Researcher: The target is a DUF2787 domain-containing protein from Vibrio: MIEKHYGDLTLNSKLHQQLEQTIARYSIPKDTTRIALNCRNTSYYKTKEGVAPVEIQLKRENSRSDWNLVFVANFTYQDQATDSLDVYLYFHLLNHWCYQPDAGAASLSHPITTKVFQAWMCAFHEHLTQHVFDDIQVTQVR

The starting binder is an antibody Fv: VH: QITLKESGPTLVKPTQTLTLTCTFSGFSDPIPFVVDSWIRQPPGKALEWLALILFRNYPGNNPSLKSRLTVTKDTSKNQVVLTMTNMDPVDTATYYCARQDLETGFEYWGQGTLVTVSS VL: DIQMTQSPSSLSTSVGDRVTITCRASQGNGKDPAWYQQKPGKAPKLLIYEIDILESGVASRFSGSGSGTDFTFTISSLQPEDVATYFCQQFNGSSITFGQGTKLEIK

Modelled complex:
């Protein structure tokens, strides 16, 4: 089970269901307490266009506990000339802050940042539904 | 071997501008959620955060010093540079650079450089 | 900005004693705190991050706990090599704040 509520924020119910279905496809060892979900479209790395890669990290206290989303993030190339990915959007759900390019760090409780996160959730949900990501991996962090 | 090395002048006069460079070595893989920071410590006193670079290049300064500080990052040189204007004897301190993965703490510190501000 | 109020400012106690150091954050919205040990003439060393996770290679006598705005660092049985100054630290995405430090000495 994945926790839906993060202070005043609630995950979109459709995205929450998709995340649970996605994680359920993987055999996660009982002693694992932190995982990373990486969703990639492999053509993005070649063309530097289209849907950027996403990382979501989840943690739990033990095998009987619900997973909590720690953060969600995506990465972009700055332009066609750069050869490295950088963090583009970062939403720390447990500690209620976010990062946006040009605006920097801000509280995730502010109405403007909440709307950005809601839009991000809708886009990510749509990309999962349309099978935009051709490389989805769950890896153990600890 | 991972190292951070602070370089720059060890003696400056009051009103001068201090420029310090941190050079990072030995990181074989990029840290995607990196925070690089400058932190100082006056002799016998507490640590004081000065400035940071969040991720690629987003700067943040201690509000109490904000007008005096500029921090920049050059990833091609593996360097982070601090500039601090209008130095005063009270700014005499050991200056550290440090790097963290955002989801842990500052695991990597330079050895520090003592900067003395006196006439 | 988050302010971290650390106490006590200094502590003198005996080898084998339990040591407790506290930090209070002015806001509960920051990243969960880290704890550092600093010996004279050395850079700080990360001991604990995310409230209670020991950094690799750190002795098990060190521990952390807390929630919300109140956090505790404990040494279960003080050893001679633990003489140092200890700092808590928090990060909120834009600012880093250290506690004032606790100087730990042996009687």
């Amino acid at each position: 089970m994945i926790e839906k509520h993060y202070g005043d924020l609630t995950l979109n119910s459709k995205l929450h269901q998709q995340l649970e279905q996605t994680i359920a496809r993987y055999s996660i060892p009982k002693d694992t307490t932190r995982i990373a979900l990486n969703c990639r479209n492999t053509s993005y790395y070649k063309t530097k266009e289209g849907v950027a890669p996403v990382e979501i990290q989840l943690k739990r206290e033990n095998s009987r506990s619900d997973w909590n989303l720690v953060f969600v993030a995506n990465f972009t190339y700055q332009d066609q000339a750069t050869d490295s990915l950088d963090v583009y959007l970062y939403f720390h759900l447990l500690n209620h802050w976010c990062y946006q390019p040009d605006a920097g760090a801000a509280s995730l409780s502010h109405p403007i940042t909440t709307k950005v996160f809601q839009a991000w959730m809708c886009a990510f949900h749509e990309h999962l539904t349309q099978h935009v990501f051709d490389d989805i991996q769950v890896t153990q962090v600890r | 071997q991972i190292t951070l090395k602070e370089s720059g002048p060890t003696l400056v006069k009051p009103t001068q501008t201090l420029t310090l460079t941190c050079t990072f070595s030995g990181f074989s893989d990029p840290i995607p959620f990196v925070v690089d920071s400058w932190i100082r410590q006056p002799p016998g006193k507490a640590l004081e955060w000065l400035a940071l670079i969040l991720f690629r290049n987003y700067p943040g300064n201690n509000p109490s010093l904000k007008s005096r500080l500029t921090v920049t990052k050059d990833t091609s040189k593996n360097q982070v540079v601090l500039t601090m204007t209008n130095m005063d004897p009270v700014d005499t301190a050991t200056y550290y650079c440090a790097r963290q993965d955002l989801e842990t703490g500052f695991e990597y510190w330079g050895q520090g450089t003592l900067v003395t501000v006196s006439s | 900005d988050i302010q971290m109020t650390q106490s006590p400012s200094s502590l003198s106690t005996s080898v084998g004693d339990r040591v407790t150091i506290t930090c209070r954050a002015s806001q509960g919205n920051g990243k969960d705190p880290a704890w550092y040990q600093q010996k004279p003439g050395k850079a700080p060393k990360l001991l604990i991050y995310e409230i209670d996770i020991l950094e690799s290679g750190v002795a098990s006598r060190f521990s952390g706990s807390g929630s919300g705005t109140d956090f505790t660092f404990t040494i279960s049985s003080l050893q001679p090599e633990d003489v140092a100054t200890y700092f808590c630290q928090q990060f909120n995405g834009s600012s880093i704040t250290f506690g004032q430090g606790t100087k730990l000495e042996i009687k």

Where do they meet?

Modeller: Mostly on the target's strands, where Phe71, Phe75, Tyr90, Trp97 and Tyr99 offer an aromatic surface, with charged residues such as Arg34, Lys59 and Asp86 nearby. Numbering is sequential along each chain. All structures and outcomes here are computed predictions, not measurements.

Researcher: Heavy-chain Glu103 forms a salt bridge with target Arg34, hydrogen-bonds to Tyr90 and rests against Phe71. What does E103L do to binding?

Modeller: It greatly weakens predicted binding. The pose shifts, leaving the leucine with a backbone hydrogen bond to target Gln57. Heavy-chain Leu102 loses its packing, and light-chain Glu50 its salt bridge to target Lys59. The glutamate's polar contacts probably hold the antibody in register.

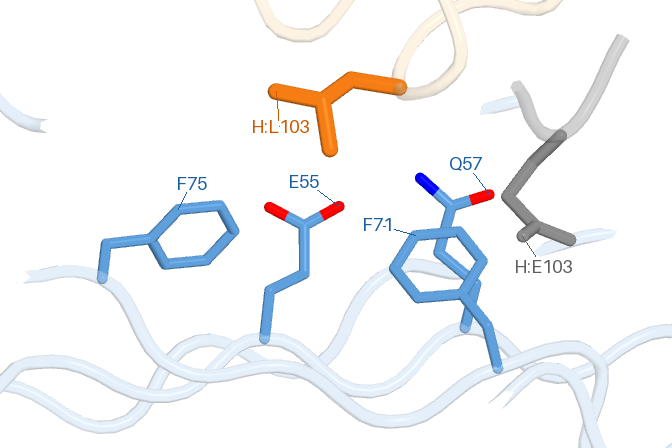
Heavy-chain E103L near target Gln57 and Phe71, with the old binder laid onto the new pose, the old side chain gray, the new orange and target residues blue. The close-ups each come from a single predicted structure, whose polar contacts are dashed; the discussion ignores those that don't recur across predictions.

Researcher: Heavy-chain Leu102 lies against target Tyr90 and Trp97, next to the glutamate that pairs with Arg34. Is the heavy-chain L102W and E103I variant a poorer binder than the parent sequence?

Modeller: Yes, it is predicted to be far poorer, and no reliable pose emerges. Losing the glutamate may be enough, so the tryptophan's effect is unknown.

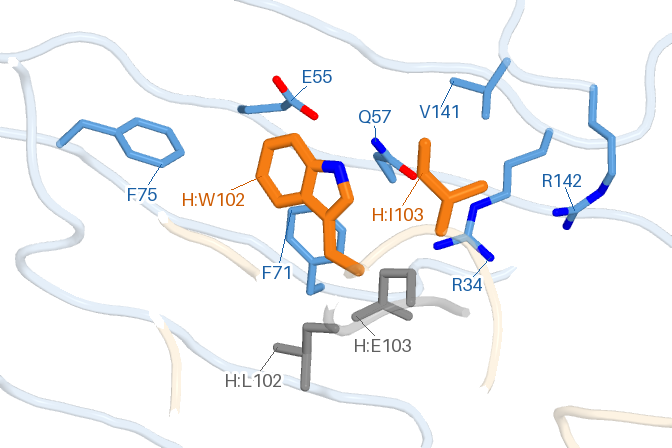
Heavy-chain L102W and E103I with target Arg34, Phe71 and Phe75.

Researcher: In the heavy chain, Phe33 touches target Glu55, Phe71, Ala73, Phe75, Val87 and Tyr90; Arg56 pairs with target Asp86; and Tyr58 meets target Tyr99, Ala103 and Gly104. Would a variant with F33N, R56Y and Y58W bind less well?

Modeller: Yes, much less well in the prediction, with its placement uncertain. Removing both a well-packed ring and a salt bridge plausibly hurts, but no single change is isolated.

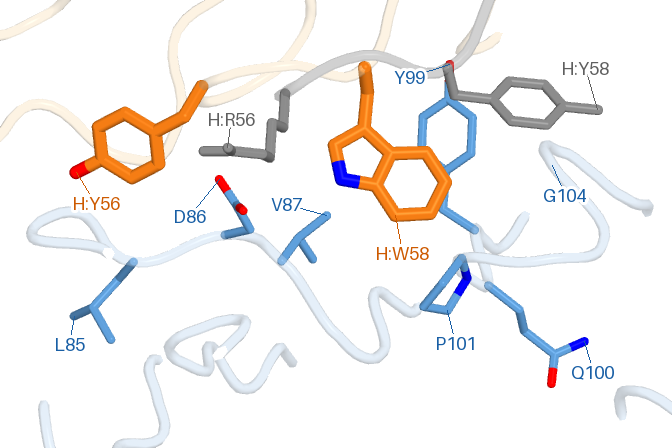
Heavy-chain R56Y and Y58W with target Asp86, Tyr99 and Gly104.

Researcher: Consider heavy-chain L102K and E103V, replacing residues that touch target Trp97 and Arg34, respectively, and share Tyr90. Worth it?

Modeller: Probably not; binding is predicted to fall sharply, and the new contacts cannot be trusted. The pair puts a charge where leucine met aromatic rings and removes the arginine's acidic partner. Either could be costly.

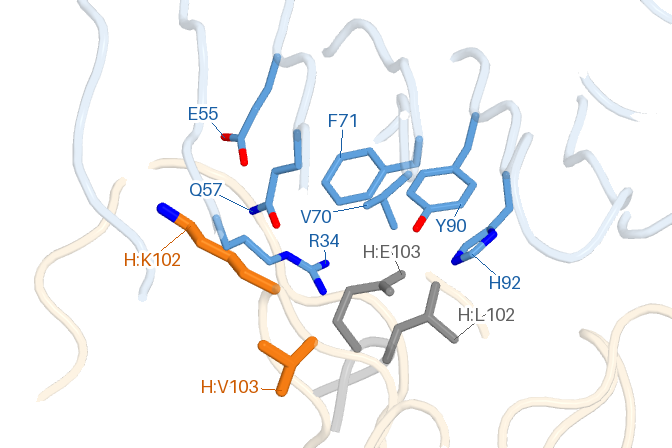
Heavy-chain L102K and E103V with target Arg34, Phe71 and Tyr90.

Researcher: Does heavy-chain E103Y undermine what the parent sequence does at target Arg34, Phe71 and Tyr90?

Modeller: Yes, predicted binding falls, though less than with leucine. The tyrosine finds no lasting contact. Elsewhere, heavy-chain Pro32 reaches target Phe75, and light-chain Asp32 and Tyr49 reach target Asn95 and Arg142, respectively, but these apparently cannot replace the glutamate's bonds.

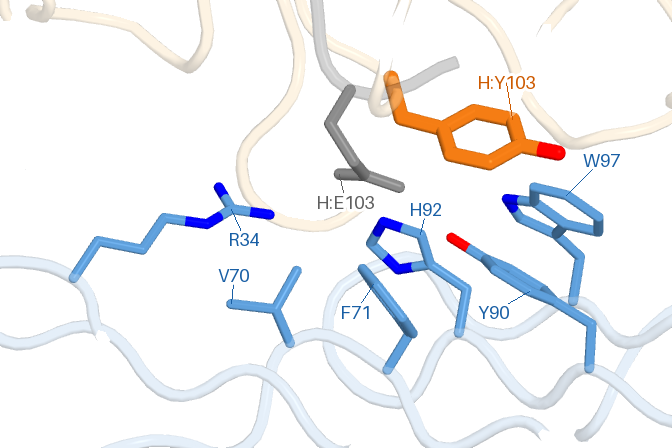
Heavy-chain E103Y with target Arg34, Phe71 and Tyr90.

Researcher: Heavy-chain Phe55 nestles against target Val87, Tyr90 and Tyr99. What does F55M do to binding?

Modeller: It severely weakens modelled binding, leaving no dependable pose. Methionine is hydrophobic too, so this spot probably needs the flat, rigid shape of a ring.

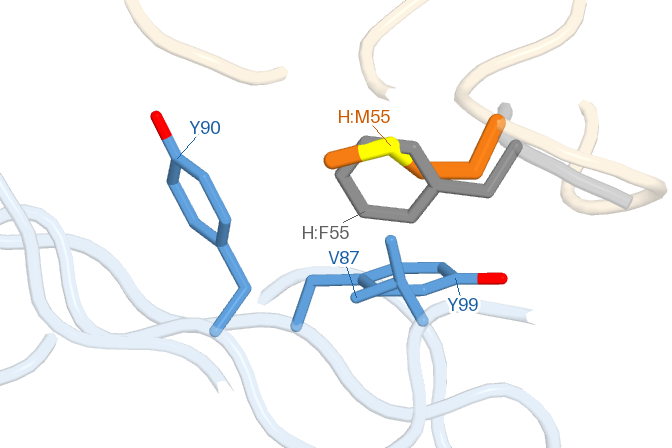
Heavy-chain F55M with target Val87, Tyr90 and Tyr99.

Researcher: Heavy-chain Leu54 only grazes target Tyr99, as light-chain Gly30 does target Asn95. Is the variant with heavy-chain L54W and light-chain G30L a poorer binder?

Modeller: Yes, it is expected to be much poorer, and its position is unresolved. Both changes add bulk, and a faint contact need not mean there is room to grow.

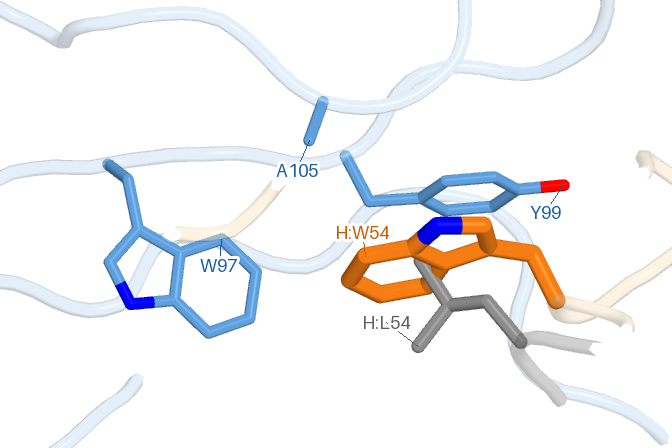
Heavy-chain L54W with target Trp97, Tyr99 and Ala105.

Researcher: Heavy-chain Phe55 and Glu103 both engage target Tyr90. Would a variant with F55H and E103A bind less well?

Modeller: Yes, predicted binding is far weaker, with no clear docking arrangement. Histidine is smaller and more polar than phenylalanine, and alanine cannot form a salt bridge, so both may contribute.

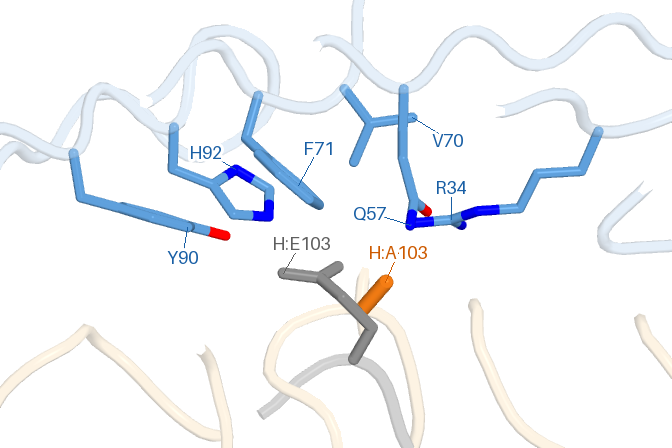
Heavy-chain E103A with target Arg34, Phe71 and Tyr90.

Researcher: Heavy-chain Phe33 covers the patch around target Phe71, while light-chain Lys31 brushes target Asn95. Are heavy-chain F33L and light-chain K31Y worth making?

Modeller: Probably not; binding is predicted to fall. The leucine keeps target Phe71, Phe75 and Tyr90 but loses Glu55, Ala73 and Val87, while the tyrosine still only brushes Asn95. An underfilled patch is the likelier cause, though the changes come together.

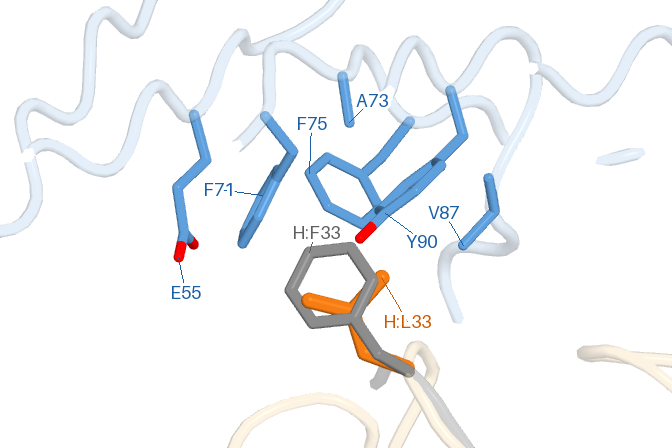
Heavy-chain F33L with target Phe71, Ala73, Phe75 and Tyr90.

Researcher: Heavy-chain Tyr58 leans on target Tyr99, Ala103 and Gly104. Does Y58S undermine what the parent sequence does well?

Modeller: No, it builds on it: predicted binding improves, and Y58S joins the parent sequence. The serine keeps only the contact with target Tyr99, so the contacts do not explain the gain.

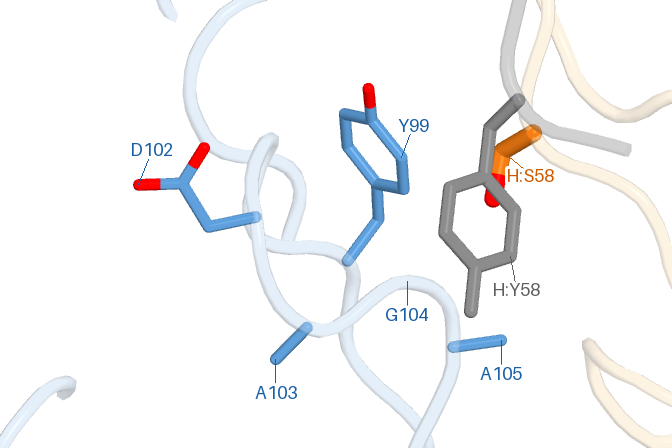
Heavy-chain Y58S with target Tyr99, Ala103 and Gly104.

Researcher: Light-chain Lys31 skims target Asn95, and light-chain Asp32 hydrogen-bonds to it. What do K31E and D32S do to binding?

Modeller: They strengthen predicted binding, and both are carried forward. The glutamate still skims Asn95, and the serine keeps the hydrogen bond. Moving the negative charge may suit nearby target Lys59, but neither change can be credited alone.

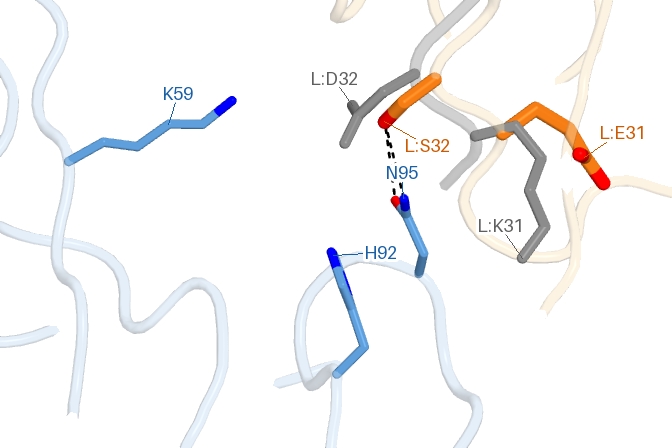
Light-chain K31E and D32S with target Lys59, His92 and Asn95.

Researcher: Heavy-chain Phe55 still sits against target Val87, Tyr90 and Tyr99. Is the F55Q variant a poorer binder than this parent sequence?

Modeller: Yes, far poorer by prediction, without a credible pose. A flexible, polar amide seems a bad substitute for a ring on this hydrophobic surface.

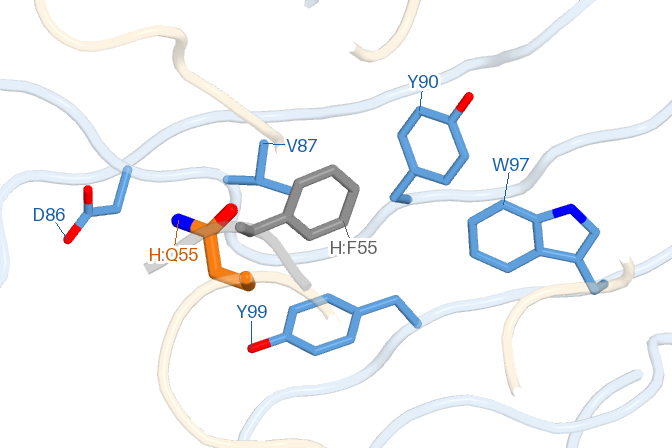
Heavy-chain F55Q with target Val87, Tyr90 and Tyr99.

Researcher: In the current parent sequence, heavy-chain Leu54 rests on target Trp97 and Tyr99. Would the L54Y variant bind less well?

Modeller: Yes, it is expected to bind much less well. The tyrosine touches target Tyr99 and Ala105, giving up Trp97. Heavy-chain Phe55 gains a backbone hydrogen bond to target Tyr99, but heavy-chain Arg56 trades its bonds with target Gln78 and Asp86 for hydrogen bonds to Thr76. The larger side chain probably displaces the loop.

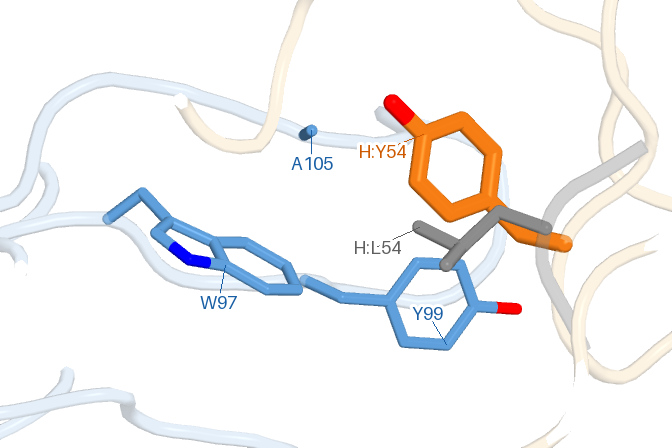
Heavy-chain L54Y with target Trp97, Tyr99 and Ala105.

Researcher: Heavy-chain Phe33 occupies the patch around target Phe71, heavy-chain Arg56 bonds to target Gln78 and Asp86, and light-chain Asn29 lightly touches target Asn95 and His96. Are heavy-chain F33Y and R56K with light-chain N29I worth it?

Modeller: Probably, yes. A gain in binding is predicted, and all three enter the parent sequence. The tyrosine retains the ring's packing and adds contact with target Glu55, including a hydrogen bond. The lysine preserves the arginine's bonds, the isoleucine grazes target Asn95, and light-chain Ile53 leaves target Arg142. The new hydrogen bond is a plausible reason, but no variant isolates it.

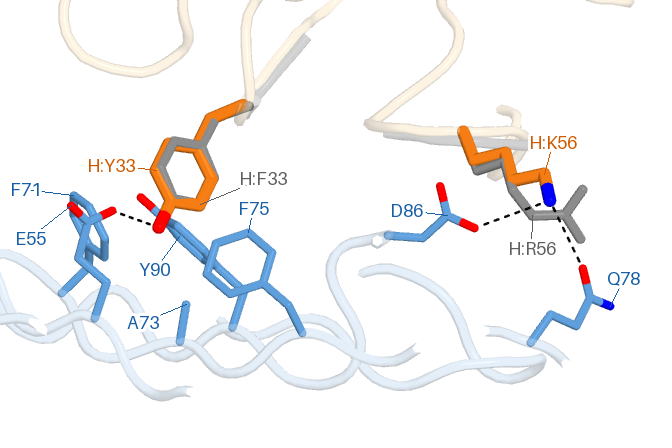
Heavy-chain F33Y and R56K with target Glu55, Phe71, Gln78 and Asp86.

Researcher: Light-chain Gly30 hardly reaches target Leu94 and Asn95, and light-chain Gly93 just skims target Trp97 and Ala105. Do G30L and G93V undermine the parent sequence?

Modeller: Yes, modelled binding declines. The leucine now presses against target Leu94 and Asn95, and the valine against Trp97. Light-chain Ile53 regains target Arg142, while heavy-chain Leu54 loses target Tyr99. Despite the added packing, one or both loops may need glycine's small size or backbone freedom.

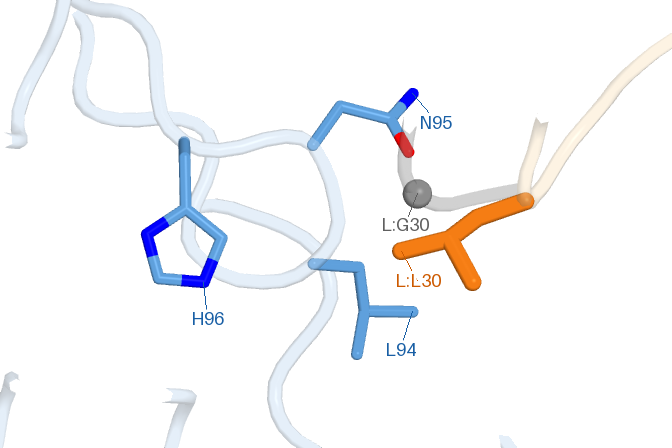
Light-chain G30L with target Leu94, Asn95 and His96.

Researcher: Heavy-chain Phe55 contacts target Val87, Tyr90 and Tyr99, and light-chain Phe91 brushes target Trp97. What do heavy-chain F55I and light-chain F91V do to binding?

Modeller: They weaken predicted binding greatly, and the pose is uncertain. That fits the other replacements of heavy-chain Phe55, although the light-chain change may contribute.

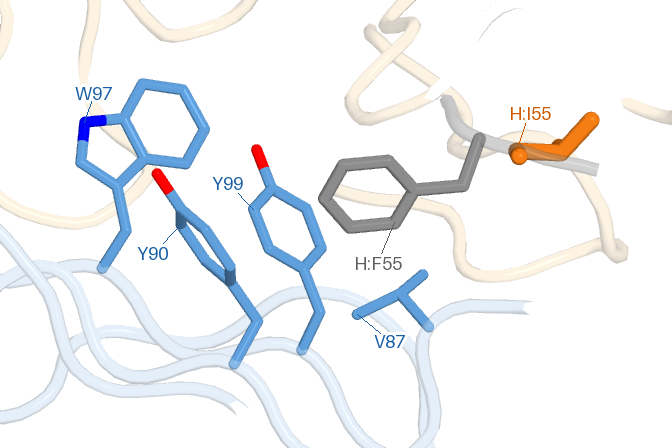
Heavy-chain F55I with target Val87, Tyr90, Trp97 and Tyr99.

Researcher: Which variant ranks highest overall?

Modeller: The one with heavy-chain F33Y, R56K and Y58S and light-chain N29I, K31E and D32S. It has a confidently modelled interface and is predicted to bind far better than the start: VH: QITLKESGPTLVKPTQTLTLTCTFSGFSDPIPYVVDSWIRQPPGKALEWLALILFKNSPGNNPSLKSRLTVTKDTSKNQVVLTMTNMDPVDTATYYCARQDLETGFEYWGQGTLVTVSS VL: DIQMTQSPSSLSTSVGDRVTITCRASQGIGESPAWYQQKPGKAPKLLIYEIDILESGVASRFSGSGSGTDFTFTISSLQPEDVATYFCQQFNGSSITFGQGTKLEIK

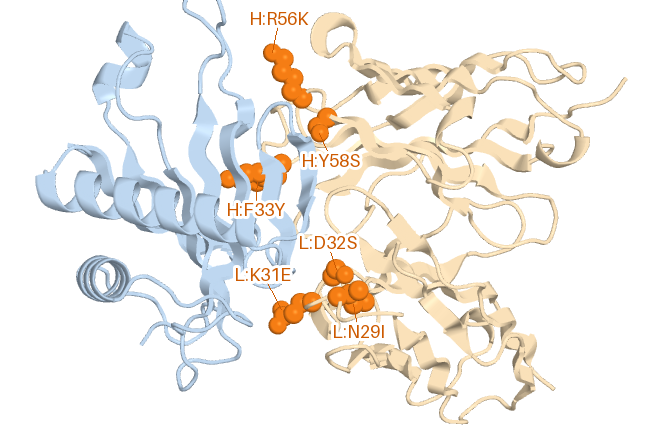
The whole final complex, with the target pale blue, the binder pale orange and side chains that differ from the start as orange spheres.

Researcher: What does this target want from a binder?

Modeller: The predictions favor a hydrophobic core supplied by the heavy chain. Position 33 suits an aromatic ring, with tyrosine also reaching target Glu55. Position 55 favors phenylalanine against target Val87, Tyr90 and Tyr99. Leucines at 54 and 102 cover target Trp97, while position 58 does better with serine than tyrosine.

Around that core, they favor complementary charges: heavy-chain Glu103 for target Arg34, and a positive side chain at heavy-chain 56 for target Asp86. In the final model, light-chain Glu31 and Glu50 both pair with target Lys59, and Glu50 also with target Arg34.

They argue against replacing heavy-chain Phe55 or Glu103, or enlarging heavy-chain Leu54. More tentatively, since those changes come in combinations, they also disfavor shrinking heavy-chain position 33 or adding bulk at light-chain Gly30 and Gly93.